# Sequence changes in a minibinder against a Clostridium predicted transcriptional regulator

The target was a predicted transcriptional regulator from Clostridium, possibly a single domain of it.

Target sequence: MDNKLSKIPTETFGEYIKRIRELRGYSQRKLSTLSDLSNTTICRIEKGSENGIENPDAETVVKLAEGLKLEKKALLIAAGYLDNENVEETTDLKECIRIALQKLGWINSYNDINEETITYVEFLLKKYGNKYKQIP

Starting binder sequence: HLSRAERRERIEERFAFEFFGKKADYLRSKADMRRQGASPGELARLKREYEESLVALFAQLFEDLKRV

The predicted pose of the binder on its target:
């Protein structure tokens, strides 16, 4: 399954928008046309908290989804307007583990998958799950 | 003195304790923020900070295990 279009854990919304825009090969000006948002708005959304728009309104998020060819619900979830209804309690632990391994320099970001390490962490969480799962 | 196996087990148990503690804290904070009318941006930031703390926790686990 191709997860390139999914938001990566720890990405800001602006980082996510920029990454997908670049995957599509769009300039900010092209995305501006495709989304019916000003080029300035696109630029500010990608800057986020660094002199930009960190929390675009829902209408803007929907326009971005149309321009980037993303599912509207998925982008609204990424912006915090909706919760993911599916069970997997929302956090992509496998991706967080990969990010940790990448930060340590133990794997590269591309095509390096340490499935044994991911499986080990998942085993630890199952092994200790009943003991610590209900911490008040 | 602890054996290598005992040191590994202590690291693993501490990791699990911290993991479930962080998860519980996140879920509680999210529920509290929703009741208080937090904005979508505030909820997204809370989730991002939780994810960052998990990445740091996993990295700590792997470094601790390397030194066993």
């Amino acid at each position: 399954m191709d997860n390139k279009l999914s938001k990566i854990p720890t990405e800001t919304f602006g980082e996510y928008i920029k990454r997908i825009r670049e995957l599509r090969g769009y300039s900010q000006r092209k995305l501006s046309t495709l989304s019916d948002l000003s080029n300035t708005t696109i630029c500010r959304i990608e800057k986020g908290s660094e002199n930009g728009i960190e929390n675009p309104d829902a209408e803007t998020v929907v326009k971005l989804a149309e321009g980037l060819k993303l599912e509207k619900k998925a982008l609204l979830i990424a912006a915090g307007y909706l919760d993911n209804e599916n069970v997997e309690e929302t956090t992509d632990l496998k991706e967080c583990i990969r990010i940790a391994l990448q930060k340590l320099g133990w794997i590269n970001s591309y095509n390096d998958i340490n499935e044994e390490t991911i499986t080990y962490v998942e085993f630890l969480l199952k092994k200790y799950g009943n003991k610590y799962k209900q911490i008040p | 003195h602890l054996s290598r196996a005992e040191r590994r087990e202590r690291i693993e148990e501490r990791f699990a304790f911290e993991f479930f503690g962080k998860k519980a804290d996140y879920l509680r904070s999210k529920a509290d923020m929703r009741r208080q009318g937090a904005s979508p941006g505030e909820l997204a930031r809370l989730k991002r900070e939780y994810e960052e703390s998990l990445v740091a926790l996993f990295a700590q686990l792997f470094e601790d295990l390397k030194r066993v």

All structures and binding outcomes described here were predicted by computation, and none was measured.

(1) Phe58Ile and Phe62Glu altered the binder's second helix. Phe58 had lain against target Cys96, Ile97 and Val121, and Phe62 among target Ile97, Leu101, Leu104, Trp106, Thr117 and Val121. The variant ranked far worse than the starting design, which remained the incumbent. It could not be placed reliably on the target. Putting a carboxylate into such a hydrophobic patch was probably costly, although the smaller side chain at position 58 may also have contributed.

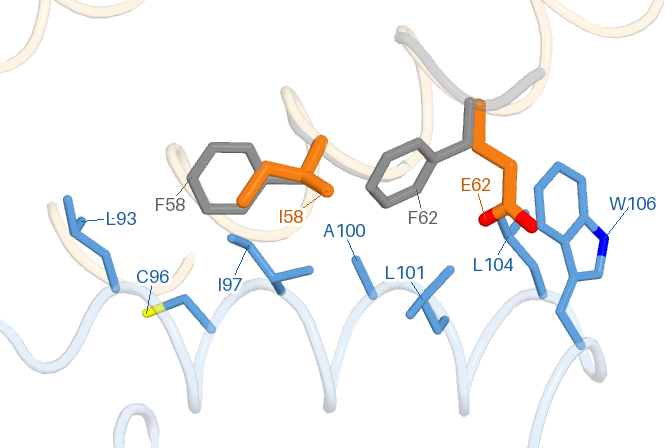
Phe58Ile and Phe62Glu laid onto the earlier design's pose near target Cys96, Ile97, Leu104 and Trp106, with old side chains gray, new ones orange and target residues blue. The close-ups each come from a single predicted structure, whose polar contacts are dashed; the description keeps to bonds found in a majority of the models.

(2) Ala16Val enlarged a first-helix residue that touched target Tyr128 and Tyr132. Predicted binding was essentially unchanged, and the change was not kept. Valine additionally reached target Leu124 and Leu125, but binder Glu12 stopped packing against target Tyr120, and binder Phe20 against target Leu125. These shifts may have cancelled out.

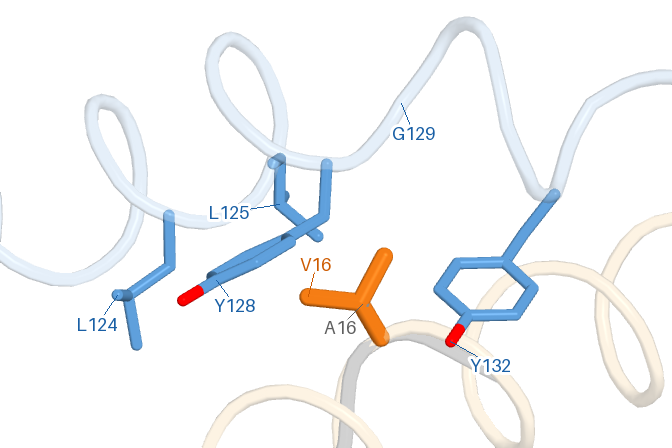
Ala16Val beside target Leu124, Leu125, Tyr128 and Tyr132.

(3) Phe19Tyr in the first helix was paired with Leu54Gln in the second. Phe19 had rested on target Leu93 and Leu125, whereas Leu54 only grazed target Thr91 and Leu93. The pair was predicted to be harmless, and the incumbent stayed. Tyr19 retained target Leu125, and Gln54 brushed target Cys96. Binder Lys23 gained a salt bridge to target Glu89, while binder Phe58 lost target Val121. Both altered positions apparently had room for an uncharged polar group.

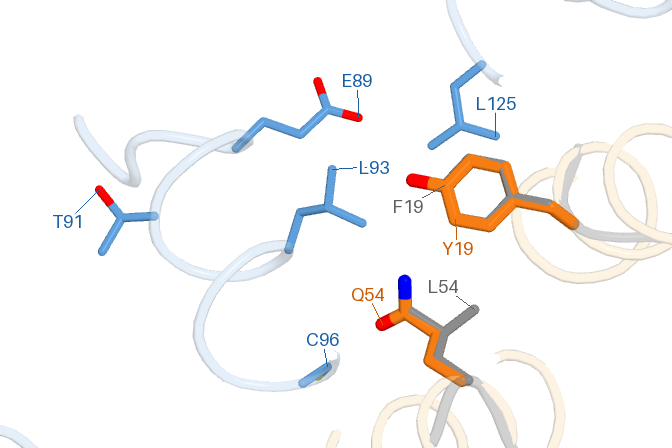
Phe19Tyr and Leu54Gln with target Glu89, Thr91, Leu93, Cys96 and Leu125.

(4) Glu13Met and Glu52Val replaced an acidic residue on each helix. Glu13 had touched target Tyr128 and Tyr132, hydrogen-bonding to the latter, and formed a salt bridge with target Lys131; Glu52 lay against target Thr10. The variant ranked level with the incumbent and was set aside. Met13 kept only target Tyr128, Val52 still met target Thr10, and binder Phe62 picked up target Ala100. The polar bonds of Glu13 thus seemed dispensable, perhaps because water competes for such partners.

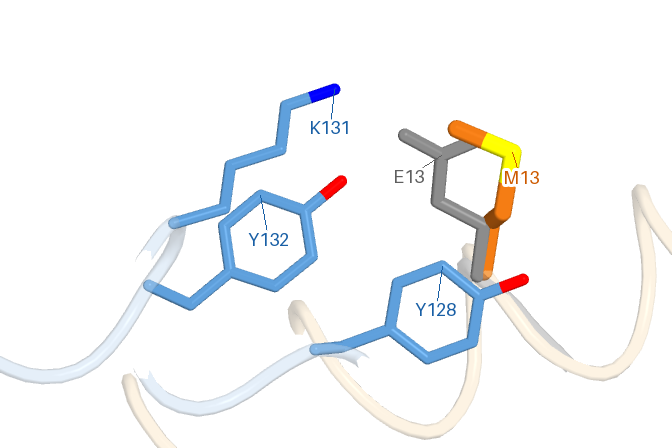
Glu13Met near target Tyr128, Lys131 and Tyr132.

(5) Phe15Gly removed a first-helix ring from target Val121, Leu124 and Leu125, and Tyr50Asp replaced a second-helix ring that touched target Thr91. A large predicted loss followed, with no dependable model of the complex. Glycine gives up hydrophobic bulk and tends to destabilize helices, which made it a plausible cause, but its effect could not be separated from that of the new aspartate.

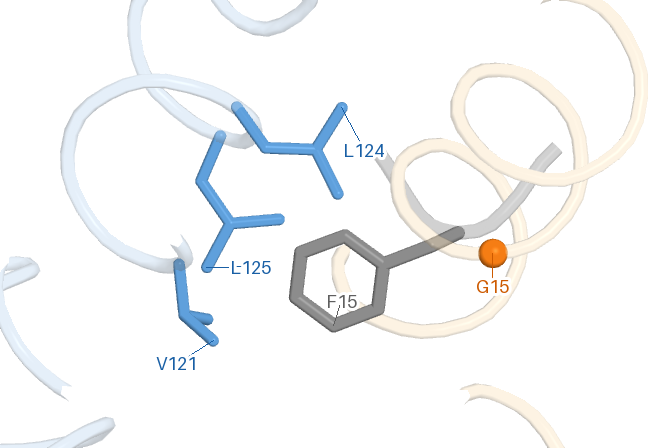
Phe15Gly with target Val121, Leu124 and Leu125.

(6) Glu63Ile and Lys66Arg lay near the end of the second helix, where Glu63 contacted target Leu104 and Lys66 contacted target Trp106. Predicted binding held steady, and neither change was adopted. Each new side chain met the same partner as the old one, suggesting that this edge of the interface was undemanding about chemistry.

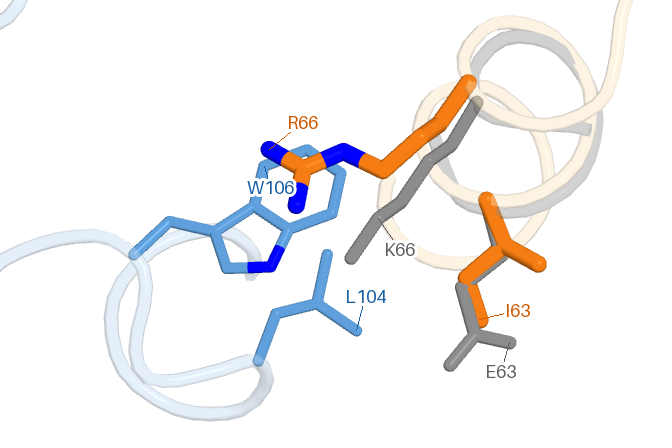
Glu63Ile and Lys66Arg beside target Leu104 and Trp106.

(7) Phe19Lys and Phe58Tyr changed a ring on each helix. Phe19 had contacted target Leu93 and Leu125, and Phe58 target Cys96, Ile97 and Val121. Predicted binding was much weaker, and no trustworthy bound arrangement emerged. Both changes brought polar groups to nonpolar surfaces, so the cost of burying the charge, the hydroxyl or both was a likely explanation.

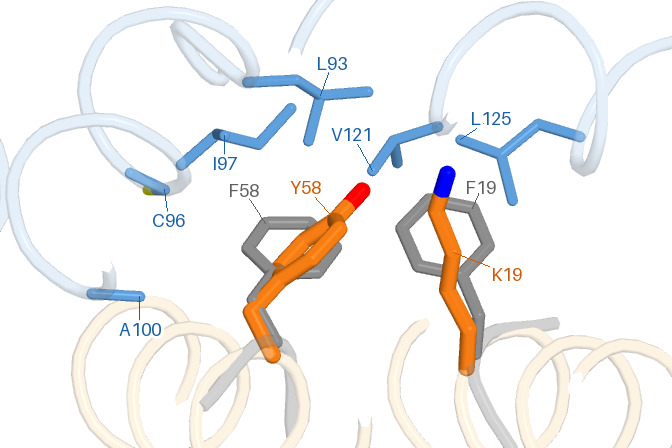
Phe19Lys and Phe58Tyr laid onto the earlier design's pose near target Leu93, Cys96, Ile97, Val121 and Leu125.

(8) Phe20Tyr in the first helix accompanied Glu51Tyr in the second. Phe20 had sat against target Leu125, Gly129, Tyr132 and Lys133; Glu51 touched target Pro9 and Thr10 and hydrogen-bonded to the Thr10 backbone. This variant ranked better and became the incumbent. Tyr20 preserved the ring's contacts and added a hydrogen bond to the backbone of target Leu125. Tyr51 lay against target Pro9, Asp92 and Cys96, with a hydrogen bond to Asp92. Elsewhere, binder Lys47 gained a salt bridge to target Glu88 and binder Phe62 reached target Ala100, while binder Ala16 lost target Tyr132. Each tyrosine combined ring packing with a polar bond, and either or both could have produced the gain.

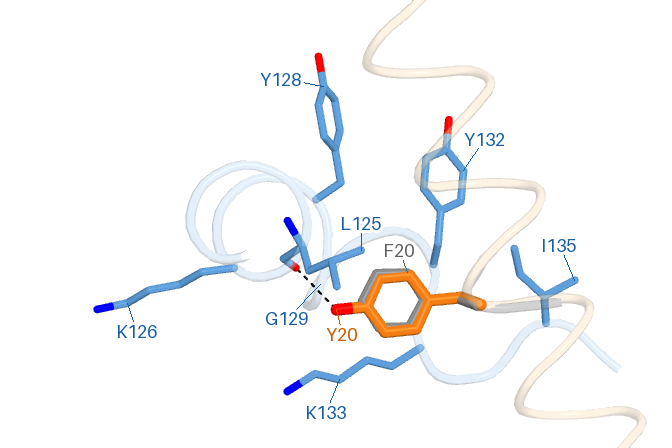
Phe20Tyr among target Leu125, Gly129, Tyr132 and Lys133.

(9) Phe17Asp and Gly41Arg were made on the new incumbent. Phe17, in the first helix, had touched target Tyr132 and Ile135, while the backbone of Gly41, near the start of the second, hydrogen-bonded to target Asn55. The combination was predicted to be harmful. Asp17 hydrogen-bonded to target Tyr132, and binder Glu13 ceased to do so. Arg41 contacted target Glu54 and Asn55 and bonded to the Glu54 backbone, but the original bond to Asn55 was gone. The new interactions apparently did not repay those surrendered.

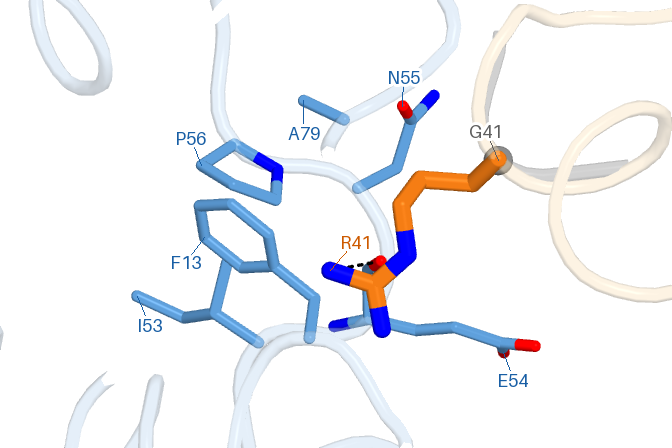
Gly41Arg near target Ile53, Glu54, Asn55 and Pro56.

(10) Phe15Tyr added a hydroxyl to the first-helix ring facing target Val121, Leu124 and Leu125. The ranking hardly moved, so phenylalanine was retained. Tyr15 nevertheless had no consistent contact with the target, and the contacts did not explain why this cost so little.

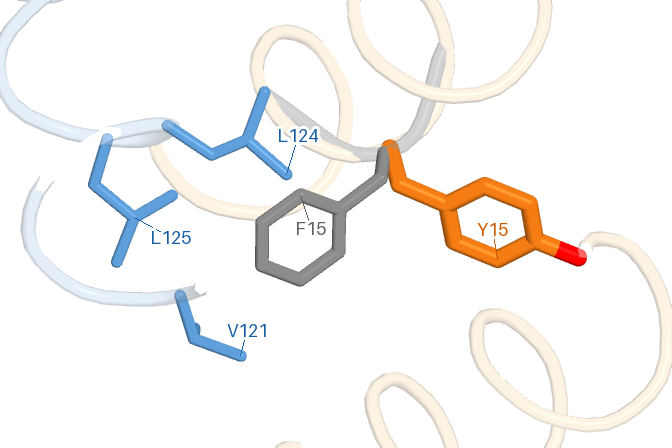
Phe15Tyr with target Val121, Leu124 and Leu125.

(11) Phe17Leu shrank the first-helix residue that lay on target Tyr132 and Ile135. There was neither a predicted gain nor a loss, and the incumbent stood. Leucine still met Tyr132 but no longer reached Ile135, which suggested that a smaller hydrophobic side chain sufficed here.

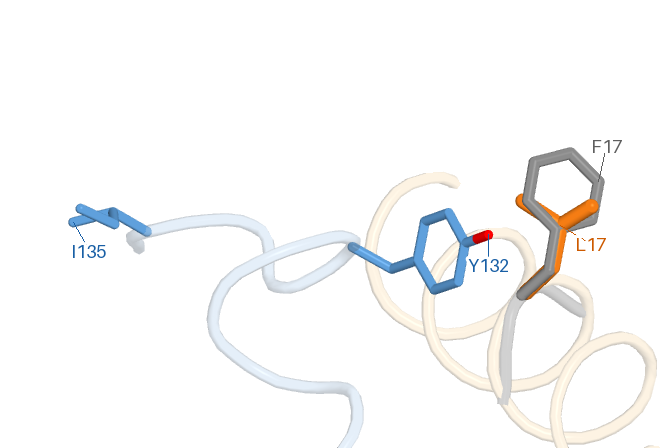
Phe17Leu beside target Tyr132 and Ile135.

(12) Arg28Asn shortened and neutralized a first-helix side chain that, in the incumbent, only skimmed the target's terminal Pro136. The change was predicted to be harmless but was not carried forward. Asn28 made equally faint contact, consistent with a peripheral position that contributed little.

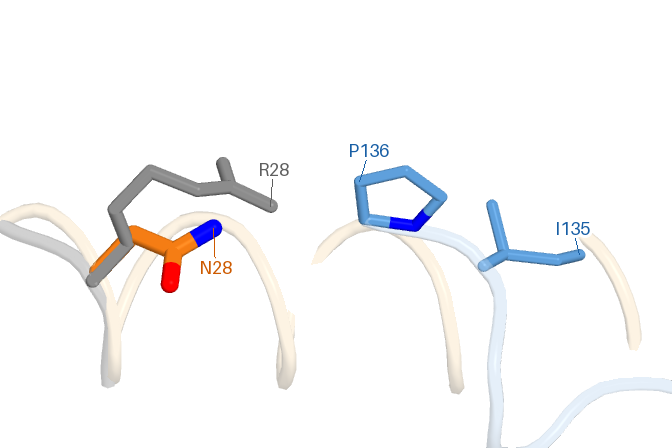
Arg28Asn near target Ile135 and Pro136.

(13) Ser39His, in the loop between the helices, was combined with Glu63Ser in the second helix. Ser39 had scarcely reached target Asn55, and Glu63 rested on target Leu104. The variant ranked about the same as the incumbent and did not replace it. His39 settled against target Asn55, while Ser63 only brushed target Leu104 and Trp106. Binder Arg48 gained contact with target Glu11, but binder Gly41 lost its backbone bond to target Asn55. The added packing may have offset the losses.

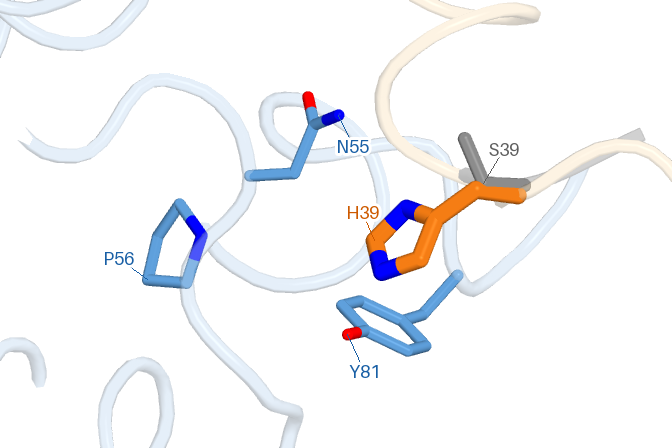
Ser39His with target Asn55, Pro56 and Tyr81.

(14) Glu9Asp shortened a first-helix residue in marginal contact with target Tyr128, and Gly41Leu replaced the glycine whose backbone bonded to target Asn55. Predicted binding was weaker. Asp9 remained marginal, whereas Leu41 pressed against target Glu54 and Asn55 without the backbone bond. Position 41 was the likelier source of the loss, though this pair did not isolate it.

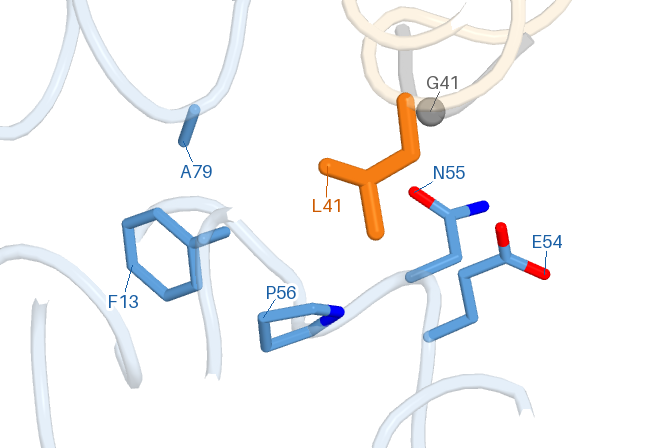
Gly41Leu near target Glu54, Asn55, Pro56 and Ala79.

(15) Arg8Ile and Ala16Val both fell in the first helix. Arg8 had hydrogen-bonded to target Tyr120, and Ala16 touched target Tyr128. Their joint predicted effect was neutral, leaving the incumbent in place. Ile8 made no lasting contact, while Val16 spanned target Leu124, Leu125, Tyr128 and Tyr132. Since valine alone had also been neutral in variant 2, the Arg8 bond was probably of little value.

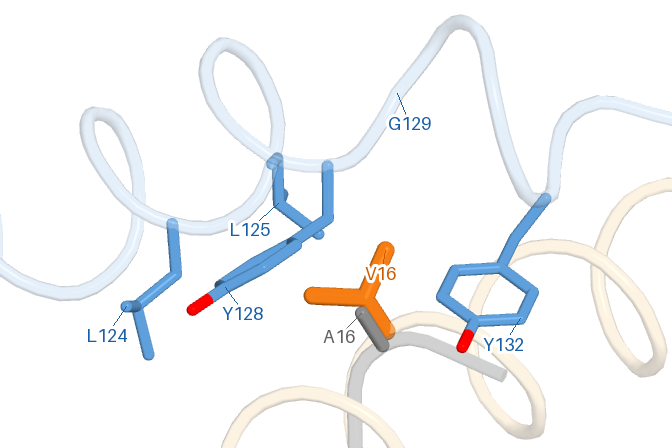
Ala16Val among target Leu124, Leu125, Tyr128 and Tyr132.

(16) Lys47Arg exchanged one basic residue for another in the second helix, where lysine had lain against target Glu88 in a salt bridge. Predicted binding was stronger, and the variant became the incumbent. Arg47 instead contacted target Asn84 and hydrogen-bonded both to it and to the backbone of target Ile77. Binder Tyr51 also gained a bond to Asn84, while binder Arg8 lost its bond to target Tyr120. The broad guanidinium group, with its several hydrogen-bond donors, probably supported a network that lysine could not.

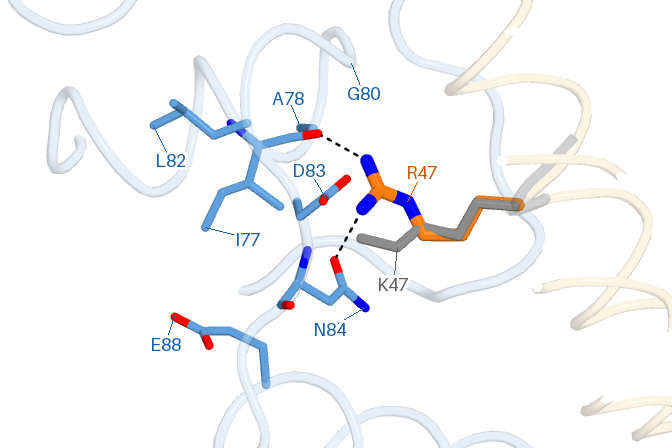
Lys47Arg with target Ile77, Asp83, Asn84 and Glu88.

(17) Ala24Met and Tyr51Trp enlarged a residue on each helix. Ala24 had only grazed target Ile135 and Pro136; Tyr51 touched target Pro9, Asp92 and Cys96 and hydrogen-bonded to target Asn84 and Asp92. The result was a large predicted loss. Met24 stayed at the fringe, near target Lys133 and Ile135. Trp51 kept the packing and added target Leu93, but made neither hydrogen bond, and binder Arg47 also parted from target Asn84. Disruption of this polar network was the probable cause, although a role for Met24 was not excluded.

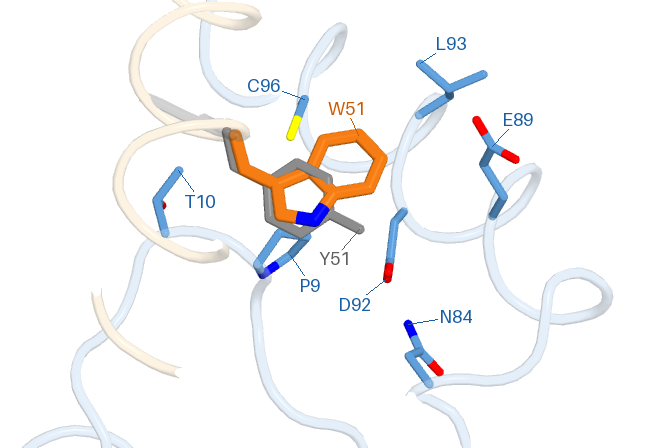
Tyr51Trp among target Pro9, Asn84, Asp92, Leu93 and Cys96.

(18) Gly41Gln, on its own, placed a polar side chain on the second-helix residue whose backbone bonded to target Asn55. The variant ranked far worse. Gln41 contacted target Glu54 and Asn55 but lacked that bond. Binder Arg47 and Tyr51 both lost their hydrogen bonds to target Asn84, and Arg47 formed a salt bridge with target Glu88. Charged, nonpolar and polar replacements at position 41 had all accompanied losses, suggesting that bulk itself hindered the binder's close approach.

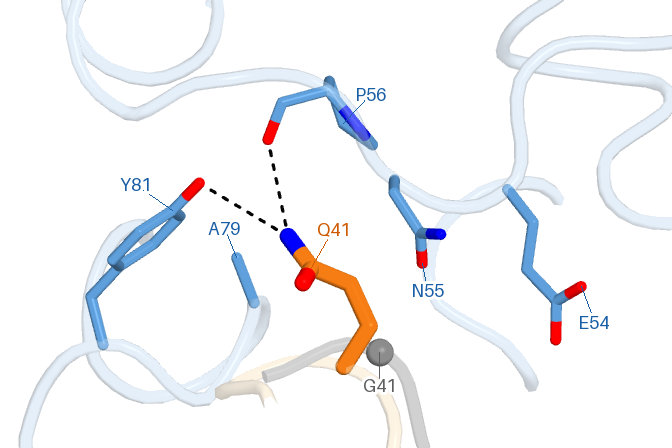
Gly41Gln near target Glu54, Asn55, Pro56, Ala79 and Tyr81.

The best design was variant 16, which carried Phe20Tyr, Lys47Arg and Glu51Tyr. It ranked far better than the starting design, and its interface was predicted with confidence.

Final binder sequence: HLSRAERRERIEERFAFEFYGKKADYLRSKADMRRQGASPGELARLRREYYESLVALFAQLFEDLKRV

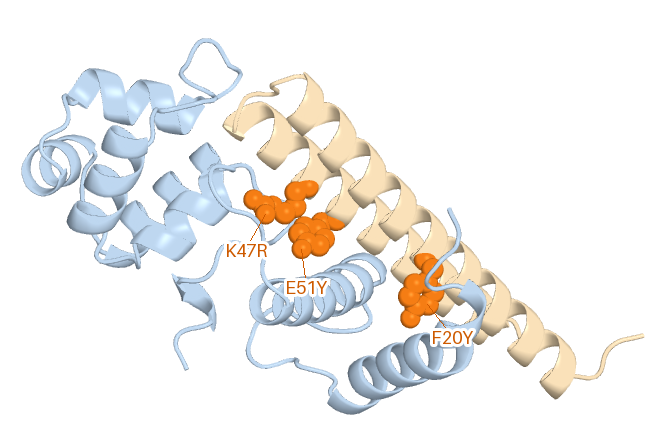
The whole final complex, with the target pale blue, the binder pale orange and the side chains that differ from the start as orange spheres.

Overall, the predictions favored a hydrophobic core flanked by well-placed hydrogen bonds. Binder Val55, Phe58 and Phe62 covered the target helix from Cys96 to Leu104, while binder Phe15 and Phe19 met the surface around target Leu125. Paired changes that put a charge at binder position 19 or 62 alongside a Phe58 replacement, or glycine at 15 alongside aspartate at 50, were strongly disfavored. Tyrosine was tolerated at 15 and 19.

Around that core, the predictions preferred tyrosines at binder positions 20 and 51, introduced together, whose hydrogen bonds reached the target's Leu125 backbone and its Asp92 and Asn84, respectively. They also favored arginine at binder position 47, linking target Ile77 and Asn84, and glycine at 41, beside target Asn55. The substitutions to avoid there were long side chains at 41 and, probably, tryptophan at 51. The changes tried at binder positions 8, 13, 16, 28, 39, 52, 54, 63 and 66 made little difference, and extra nonpolar contact alone did not strengthen predicted binding.